Researcher: The binder covers a patch of strands and neighbouring loops on the tail terminator from Pseudonocardiaceae.

The target sequence is MTPAADALVVLSKALALHLAEAGLVRFPPASPGAGVPCYVEDFPVRDAPDALVLVRLEQGFPSTDLSGYDTPELRVLVRTAATAGWSAGYELAARIRRAVVGARQQTWAAGTDDEVVVLACDANDAGPVREGTDPAGRPVWAVSITINCLEATA

The starting minibinder is SIDLEKIKEEVKKILEENIEELKKEAKNIKIIIEIVPEQFGKWRFVFIIEGKGKPFIRNEKVYEEIEKVMEKYNVPNYEVFVVVRPQ

In silico complex, binder last:
């Protein structure tokens, strides 16, 4: 059995793969093709483009031992270049939000080691939220979601 | 208030009475009942079957019977999921 922290990292990867399948991001970030590279958990420290998406676990809620369910909160951060303005980041964040919010009875990353059964995915906010700018002046938008999920089968 | 124990009891009976239909979608069935706490202004009921197969039971008759229980107990603004959880 994967420790709880490792299981929730699987969820971040599953969401990133799901967004990639929808054509919204590239994941893993070295994948060929157009689109913004997507990372999980940590911002890249070197050789990263200005524009990126980060899928990050914010908070897990314990489920009962018998159920195996969690209701984690994830945050999808959309960063753009300082020169791009915040409207472009909002547009991508809004597209990401529309792609995942309202999902019911889905399986994300099906057929992979990162497969997650998603009962429901709900927005925590009415729309993307401006997180502010990073030290380089790059705007960051956040999409905050709560996922009712079942960890992938053994 | 909503009588969660009565709802659990009646839904368990529904799932047991429809076991042959459930076996068409999952194997090695063991019925476990859990209610996920209310979120976003609605009651979300997750009824869990341990088993192997697709992750969700999709049988319309089973859902219709469960929804009758929700109406009987005056549960407002509900969602119902019947989920197959592997071990």
């Amino acid at each position: 059995m994967t420790p709880a922290a490792d299981a929730l990292v699987v969820l971040s990867k599953a969401l990133a793969l799901h967004l990639a399948e929808a054509g919204l991001v590239r994941f893993p970030p070295a994948s060929p093709g157009a689109g913004v590279p997507c990372y999980v958990e940590d911002f890249p420290v070197r050789d990263a483009p200005d524009a990126l998406v980060l899928v990050r676990l914010e908070q897990g809620f314990p489920s009962t031992d018998l159920s195996g369910y969690d209701t984690p909160e994830l945050r999808v951060l959309v960063r753009t270049a300082a020169t791009a303005g915040w409207s472009a980041g909002y547009e991508l964040a809004a597209r990401i939000r529309r792609a995942v919010v309202g999902a019911r009875q889905q399986t994300w990353a099906a057929g992979t080691d990162d497969e997650v059964v998603v009962l429901a995915c709900d927005a925590n906010d009415a729309g993307p939220v401006r997180e502010g700018t990073d030290p380089a002046g790059r705007p960051v938008w956040a999409v905050s979601i709560t996922i009712n999920c079942l960890e992938a089968t053994a | 208030s909503i009588d969660l124990e009565k709802i659990k009891e009646e839904v368990k009976k529904i799932l047991e009475e429809n076991i042959e239909e459930l076996k068409k979608e999952a194997k090695n069935i063991k019925i476990i009942i859990e209610i996920v706490p209310e979120q976003f202004g609605k009651w979300r009921f997750v009824f869990i079957i341990e088993g192997k197969g697709k992750p969700f039971i999709r049988n319309e008759k089973v859902y219709e019977e469960i929804e009758k229980v929700m109406e009987k107990y005056n549960v407002p603004n509900y969602e119902v999921f019947v989920v197959v959880r592997p071990q």

What does that surface offer?

Modeller: The target's strands present nonpolar Val117 and Leu119 along with polar Gln105 and Asp122, and its loops add Ser67, Tyr69 and Arg104. All the structures and binding outcomes here are predictions from modelled complexes, not measurements.

Researcher: Each round mutates the binder and is compared with the running best. What happens with E34A and N74G?

Modeller: The pair is computed to be favorable and becomes the running best. On the binder's first strand, Glu34 only grazes target Ser67, whereas Ala34 rests against target Leu66, a plausible partner for a methyl group. Loop position 74 makes no consistent contact before or after. Neither mutation can be credited separately.

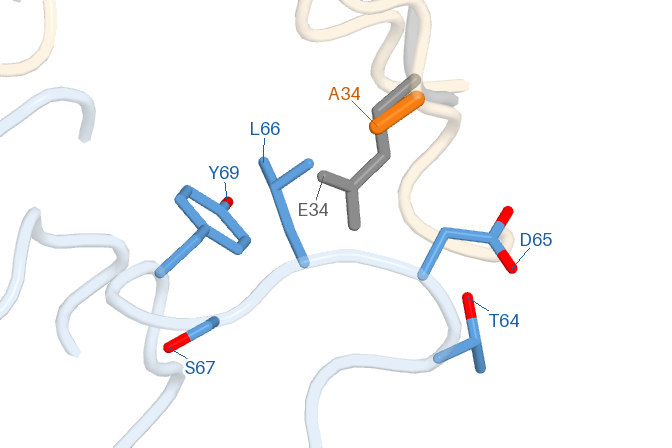
E34A near target Leu66, Ser67 and Tyr69, with the old side chain gray, the new one orange and target residues blue. Dashes in these pictures mark polar contacts in a single prediction; the discussion ignores those that don't recur across predictions.

Researcher: What about F81L, on the third strand?

Modeller: It is computed to be strongly unfavorable. Phe81 lies against the target's Arg104, Gln105 and Leu119, and with leucine the binder cannot be placed reliably. A flat ring probably spans those side chains in a way that a smaller, branched group cannot.

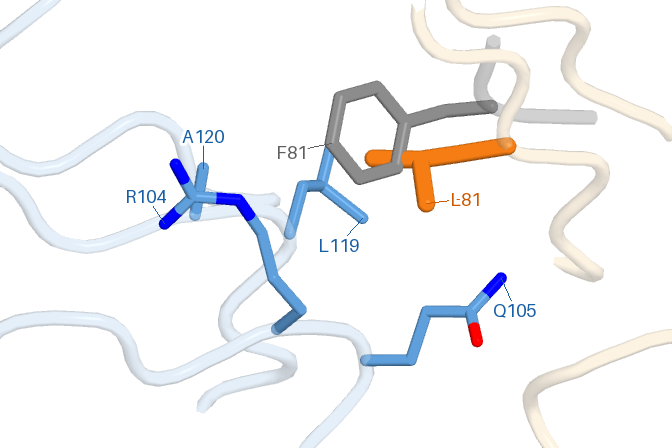
F81L with target Arg104, Gln105 and Leu119.

Researcher: And Q39S, on the first strand?

Modeller: That is computed to be unfavorable. Gln39 hydrogen-bonds to target Asn148, which serine is probably too short to reach. Binder Arg58 gains a hydrogen bond to the backbone of target Gln105, but Ala34 loses its contact with target Leu66.

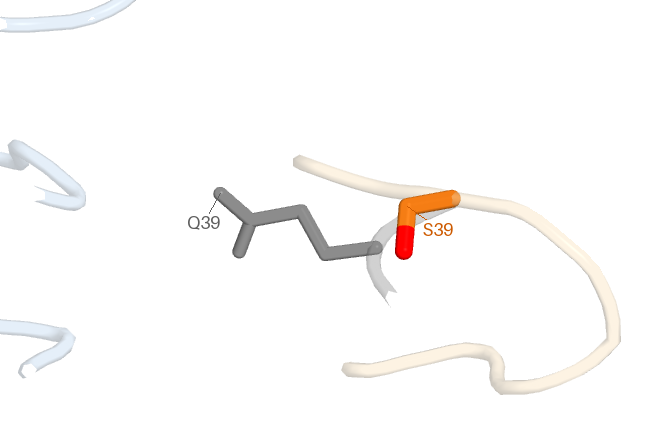
Q39S with the old binder laid onto the new pose and no target residue close enough to draw.

Researcher: How does the loop mutation F56Q fare?

Modeller: It is computed to be very unfavorable. Phe56 covers the target's Gln105, Val117 and Leu119, while the glutamine variant has no trustworthy placement. A polar amide is likely a poor cover for those two nonpolar residues.

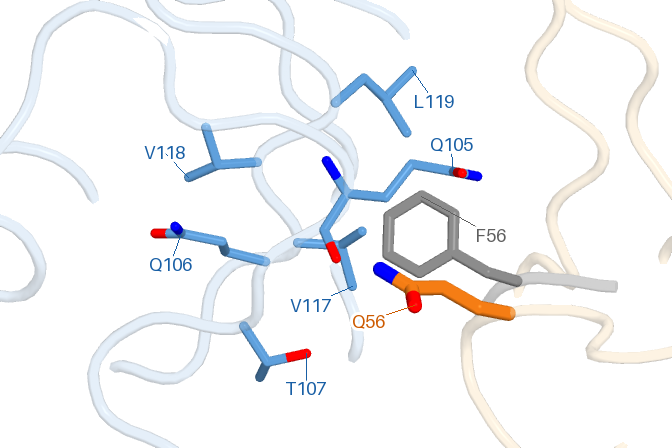
F56Q with target Gln105, Val117 and Leu119.

Researcher: What do E79D and F81V do on the third strand?

Modeller: Together they are computed to be strongly unfavorable. Glu79 forms a salt bridge with target Arg104, which the Phe81 ring also touches. Aspartate keeps the charge with less reach, and valine removes the ring. The new complex is too uncertain to show which matters more.

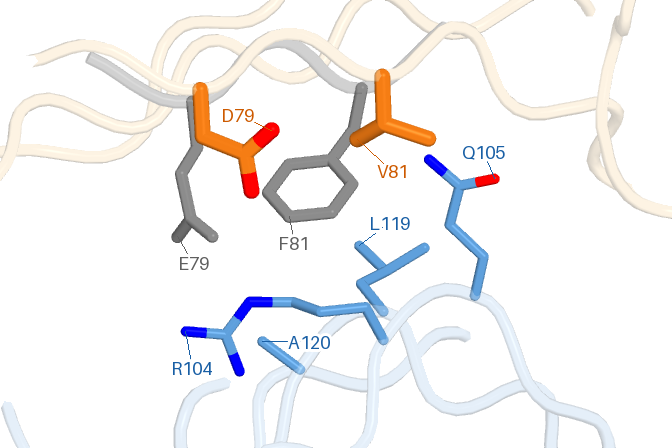
F81V and E79D with target Arg104, Gln105 and Leu119.

Researcher: What does F56L give?

Modeller: A result computed to be unfavorable, though less so than glutamine, and with a doubtful binding position. Leucine remains nonpolar, but it may cover the target's Gln105, Val117 and Leu119 less fully than the ring.

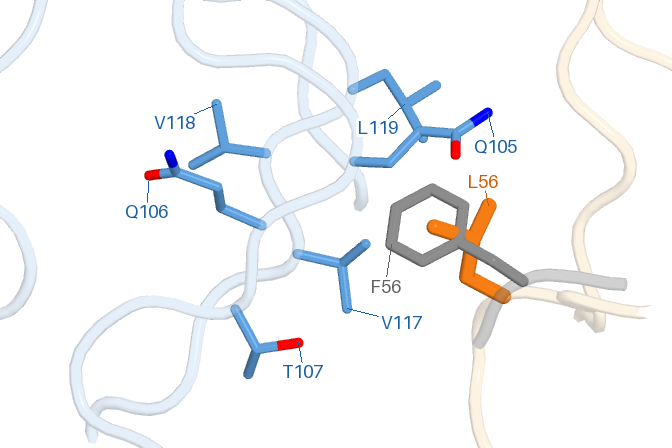
F56L with target Gln105, Val117 and Leu119.

Researcher: What about K42E with R44N, on the second strand?

Modeller: That combination is computed to be highly unfavorable, and no dependable complex emerges. Lys42 and Arg44 both sit near the positive target Arg104, so removing their charges might seem helpful. But Arg44 also forms a salt bridge with target Asp122, and losing it may outweigh any relief.

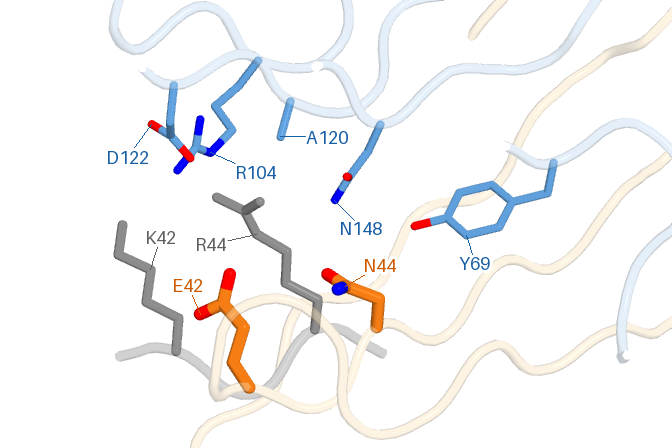
R44N and K42E with target Arg104 and Asp122.

Researcher: And Q39M with F40Y, where the first strand enters a loop?

Modeller: These are computed to be unfavorable. Met39 touches target Thr71 but gives up glutamine's hydrogen bond to target Asn148. Phe40 rests on target Asp122 and Thr146; Tyr40 keeps the former, loses the latter and hydrogen-bonds to target Asn124. The new contacts apparently do not repay the old ones.

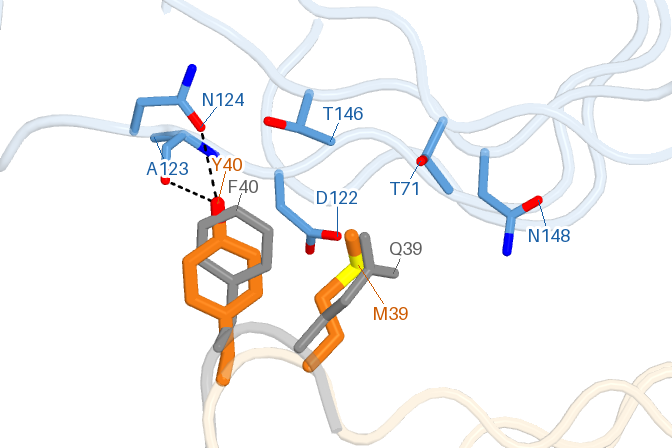
F40Y and Q39M with target Thr71, Asp122, Asn124, Thr146 and Asn148.

Researcher: How do V46I and F56G come out?

Modeller: They are computed to be strongly unfavorable, leaving the binder's position unresolved. Val46, on the second strand, touches target Tyr69 and Leu119. Isoleucine could crowd that spot, while glycine strips the neighbouring patch of the Phe56 ring.

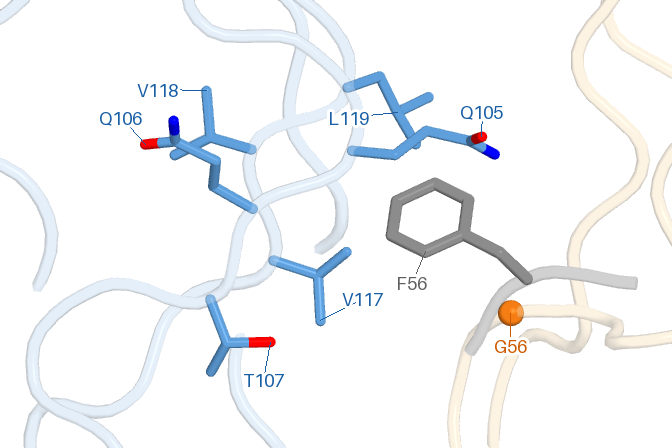
F56G with target Gln105, Val117 and Leu119.

Researcher: What of F81Y with V83A?

Modeller: This pair is computed to be very unfavorable, with no reliable new contacts to inspect. Both third-strand residues touch target Leu119, and Val83 also meets target Leu150. Alanine offers those leucines less surface, and tyrosine adds a hydroxyl that may be hard to accommodate. Either could be responsible.

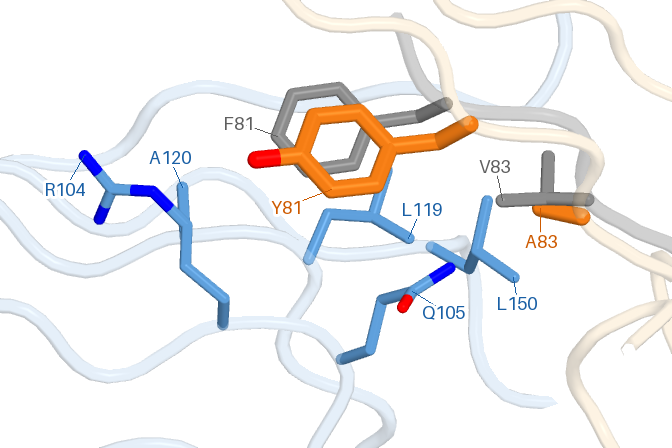
F81Y and V83A with target Arg104, Gln105, Leu119 and Leu150.

Researcher: And F56G alone?

Modeller: By itself it is computed to be unfavorable. Gly56 only brushes target Gln105, no longer covering Val117 or Leu119. Binder Arg85 gains contact with target Thr153, and Ala34 leaves target Leu66. The loss is milder than with V46I included, suggesting that isoleucine adds a cost there. Glycine also fares better than glutamine, so size alone cannot explain this position.

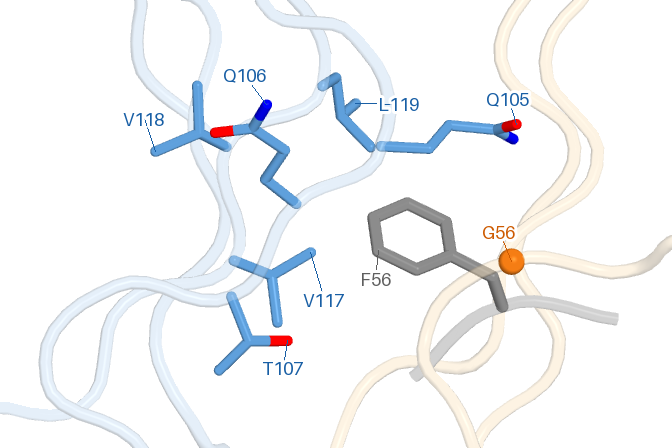
F56G with target Gln105, Val117 and Leu119.

Researcher: What happens with R44Q and F81S?

Modeller: They are computed to be sharply unfavorable, and the complex is uncertain. Glutamine lacks the charge for the salt bridge to target Asp122, and small, polar serine is unlikely to replace the ring against target Arg104, Gln105 and Leu119. Their separate costs are unknown.

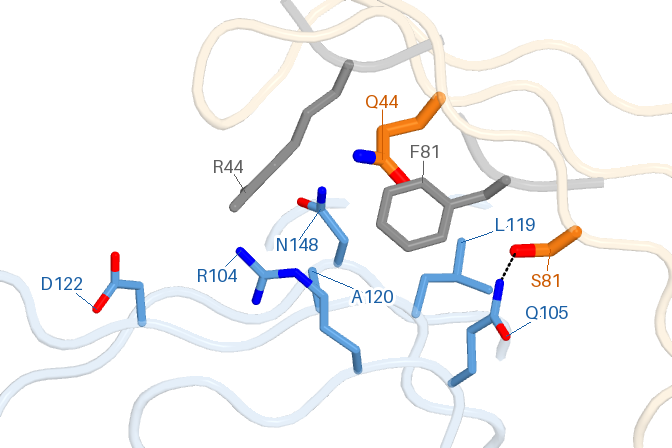
F81S and R44Q with target Arg104, Gln105, Leu119 and Asp122.

Researcher: How about E79Y with R85I?

Modeller: The change is computed to be strongly unfavorable, without a credible placement. Tyrosine cannot reproduce the salt bridge from Glu79 to target Arg104. Arg85, in the loop after the third strand, hydrogen-bonds to the backbone of target Ser67, which an isoleucine side chain cannot do. Both losses may contribute.

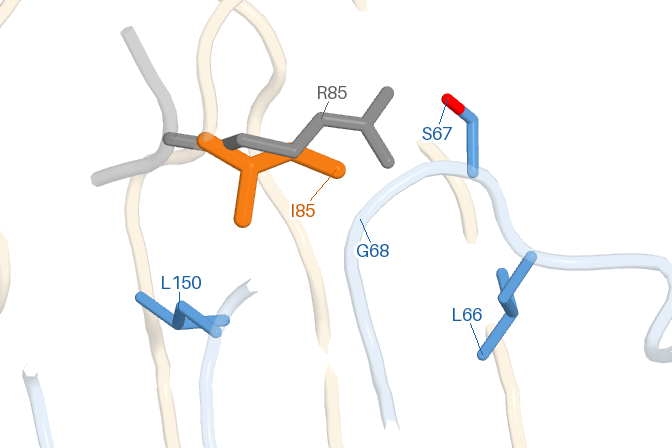
R85I with target Leu66, Ser67, Gly68 and Leu150.

Researcher: And K42W with R85S?

Modeller: That is computed to be unfavorable. Trp42 removes a positive charge near target Arg104 but finds no lasting contact, and Ser85 merely skims target Ser67 in place of the hydrogen bond. Three other contacts disappear: binder Ala34 with target Leu66, Gln39 with target Asn148, and Phe40 with target Asp122. This suggests a wider loosening.

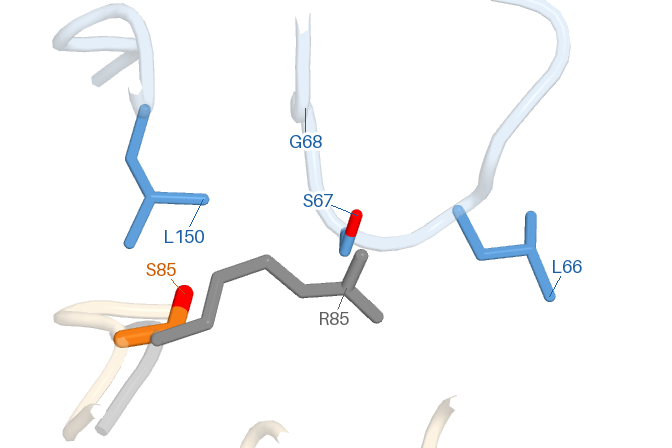
R85S with target Leu66, Ser67, Gly68 and Leu150.

Researcher: What do the loop mutations F40W and F56Y do?

Modeller: They are computed to be highly unfavorable, and the binder's position is unclear. Both stay aromatic, but tryptophan may be too bulky against target Asp122 and Thr146, or tyrosine's hydroxyl may sit poorly near target Val117 and Leu119.

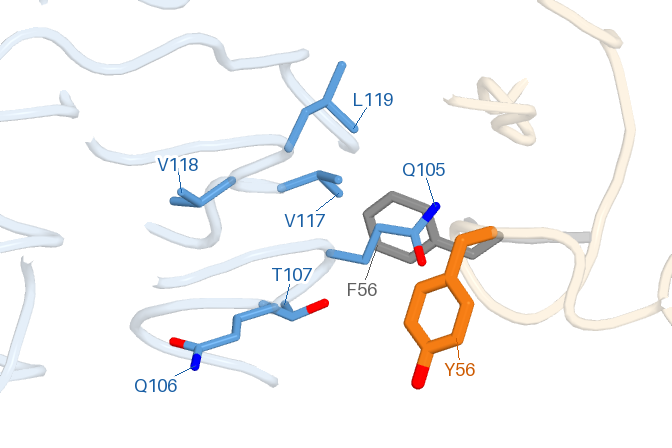
F56Y with target Gln105, Val117 and Leu119.

Researcher: What about I31A, on the first strand?

Modeller: It is computed to be strongly favorable and joins E34A and N74G in the running best. Neither isoleucine nor alanine here consistently touches the target. Along the strand, however, binder Ile33 now meets target Ser67, and Ile35 and Pro37 meet target Tyr69, while Ala34 leaves target Leu66 and Val36 leaves target Tyr69. The smaller side chain may let the strand settle differently, though the contacts do not establish why.

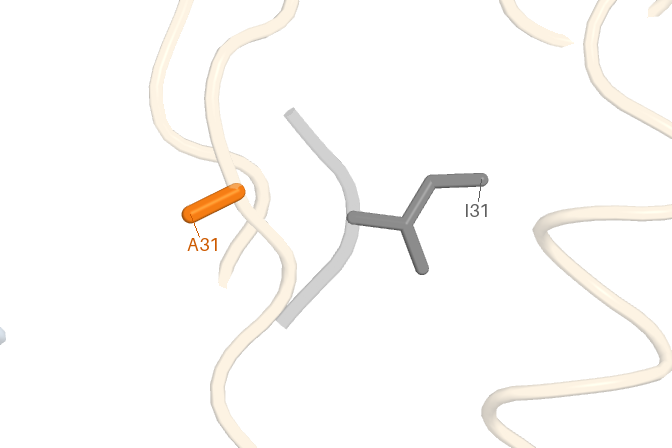
I31A, with no target residue close enough to draw.

Researcher: And P37V, further along that strand?

Modeller: Valine is computed to be favorable and is carried forward. Pro37 lies against target Tyr69, whereas Val37 only lightly touches it and target Asn148, so local contact does not explain the gain. Replacing proline restores a backbone NH and may suit the strand better. Binder Arg85 also gains contact with target Leu150.

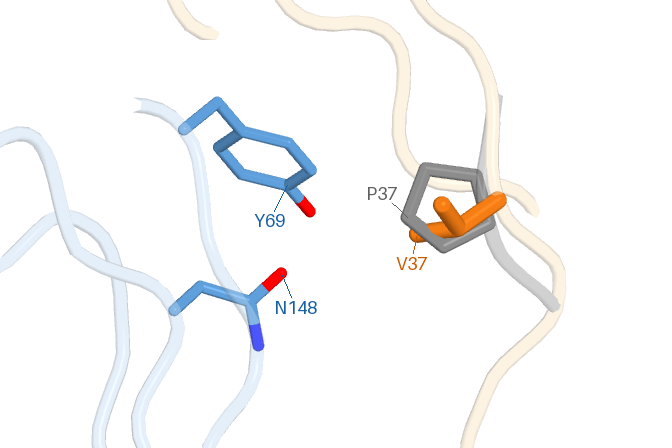
P37V with target Tyr69 and Asn148.

Researcher: What does V37H do?

Modeller: It is computed to be about neutral, so the running best keeps valine. His37 both leans on target Tyr69 and hydrogen-bonds to it, without a net predicted gain. The cost of taking a polar ring out of water may offset those contacts.

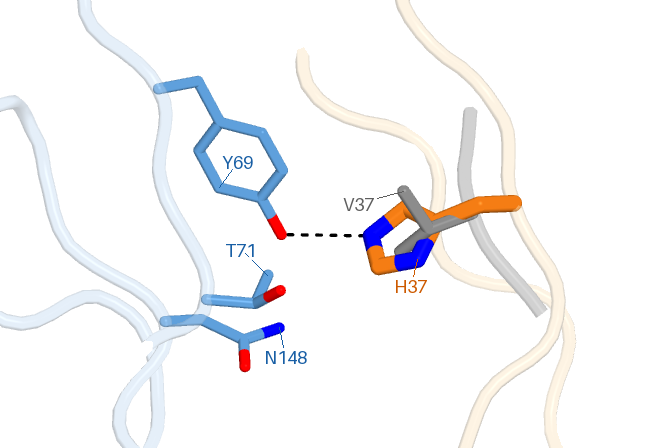
V37H with target Tyr69, Thr71 and Asn148.

Researcher: Which design is best overall?

Modeller: The one carrying I31A, E34A, P37V and N74G. Its predicted binding is far better than the start's, and its interface is modelled with confidence.

Its sequence is SIDLEKIKEEVKKILEENIEELKKEAKNIKAIIAIVVEQFGKWRFVFIIEGKGKPFIRNEKVYEEIEKVMEKYGVPNYEVFVVVRPQ

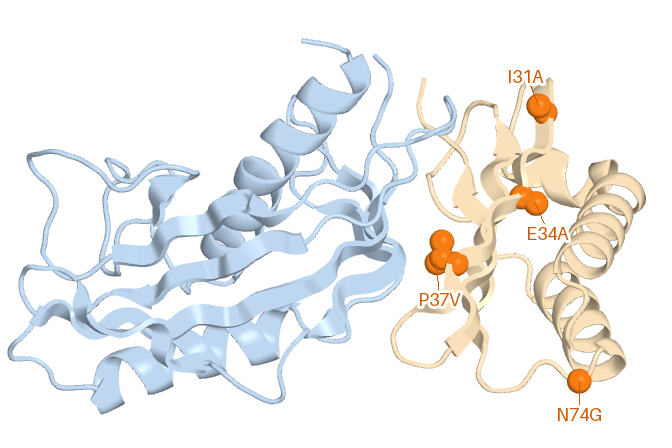
The whole final complex, with the target pale blue, the binder pale orange and side chains that differ from the start as orange spheres.

Researcher: So what does this target want from a binder?

Modeller: The predictions favor phenylalanine at binder position 81, against target Arg104, Gln105 and Leu119, and at 56, against target Gln105, Gln106 and Val117. They also favor Gln39 for its hydrogen bond to target Asn148. Single mutations support all three.

The evidence is less direct for positions changed only in pairs. It favors keeping Val46 and Val83 as compact nonpolar partners for target Leu119, and Phe40 over target Asp122 and Thr146. The long charged side chains also appear worth keeping: Arg44 for target Asp122, Glu79 for target Arg104, and Arg85 for the target backbone at Leu66 and Ser67.

On the binder's first strand, the predictions favor alanine at 31 and valine or histidine over proline at 37, with Ile33 and Ile35 meeting the target's Ser67 and Tyr69. They argue against replacing the rings at 56 and 81, shortening Gln39, or giving up salt bridges to relieve a nearby like charge.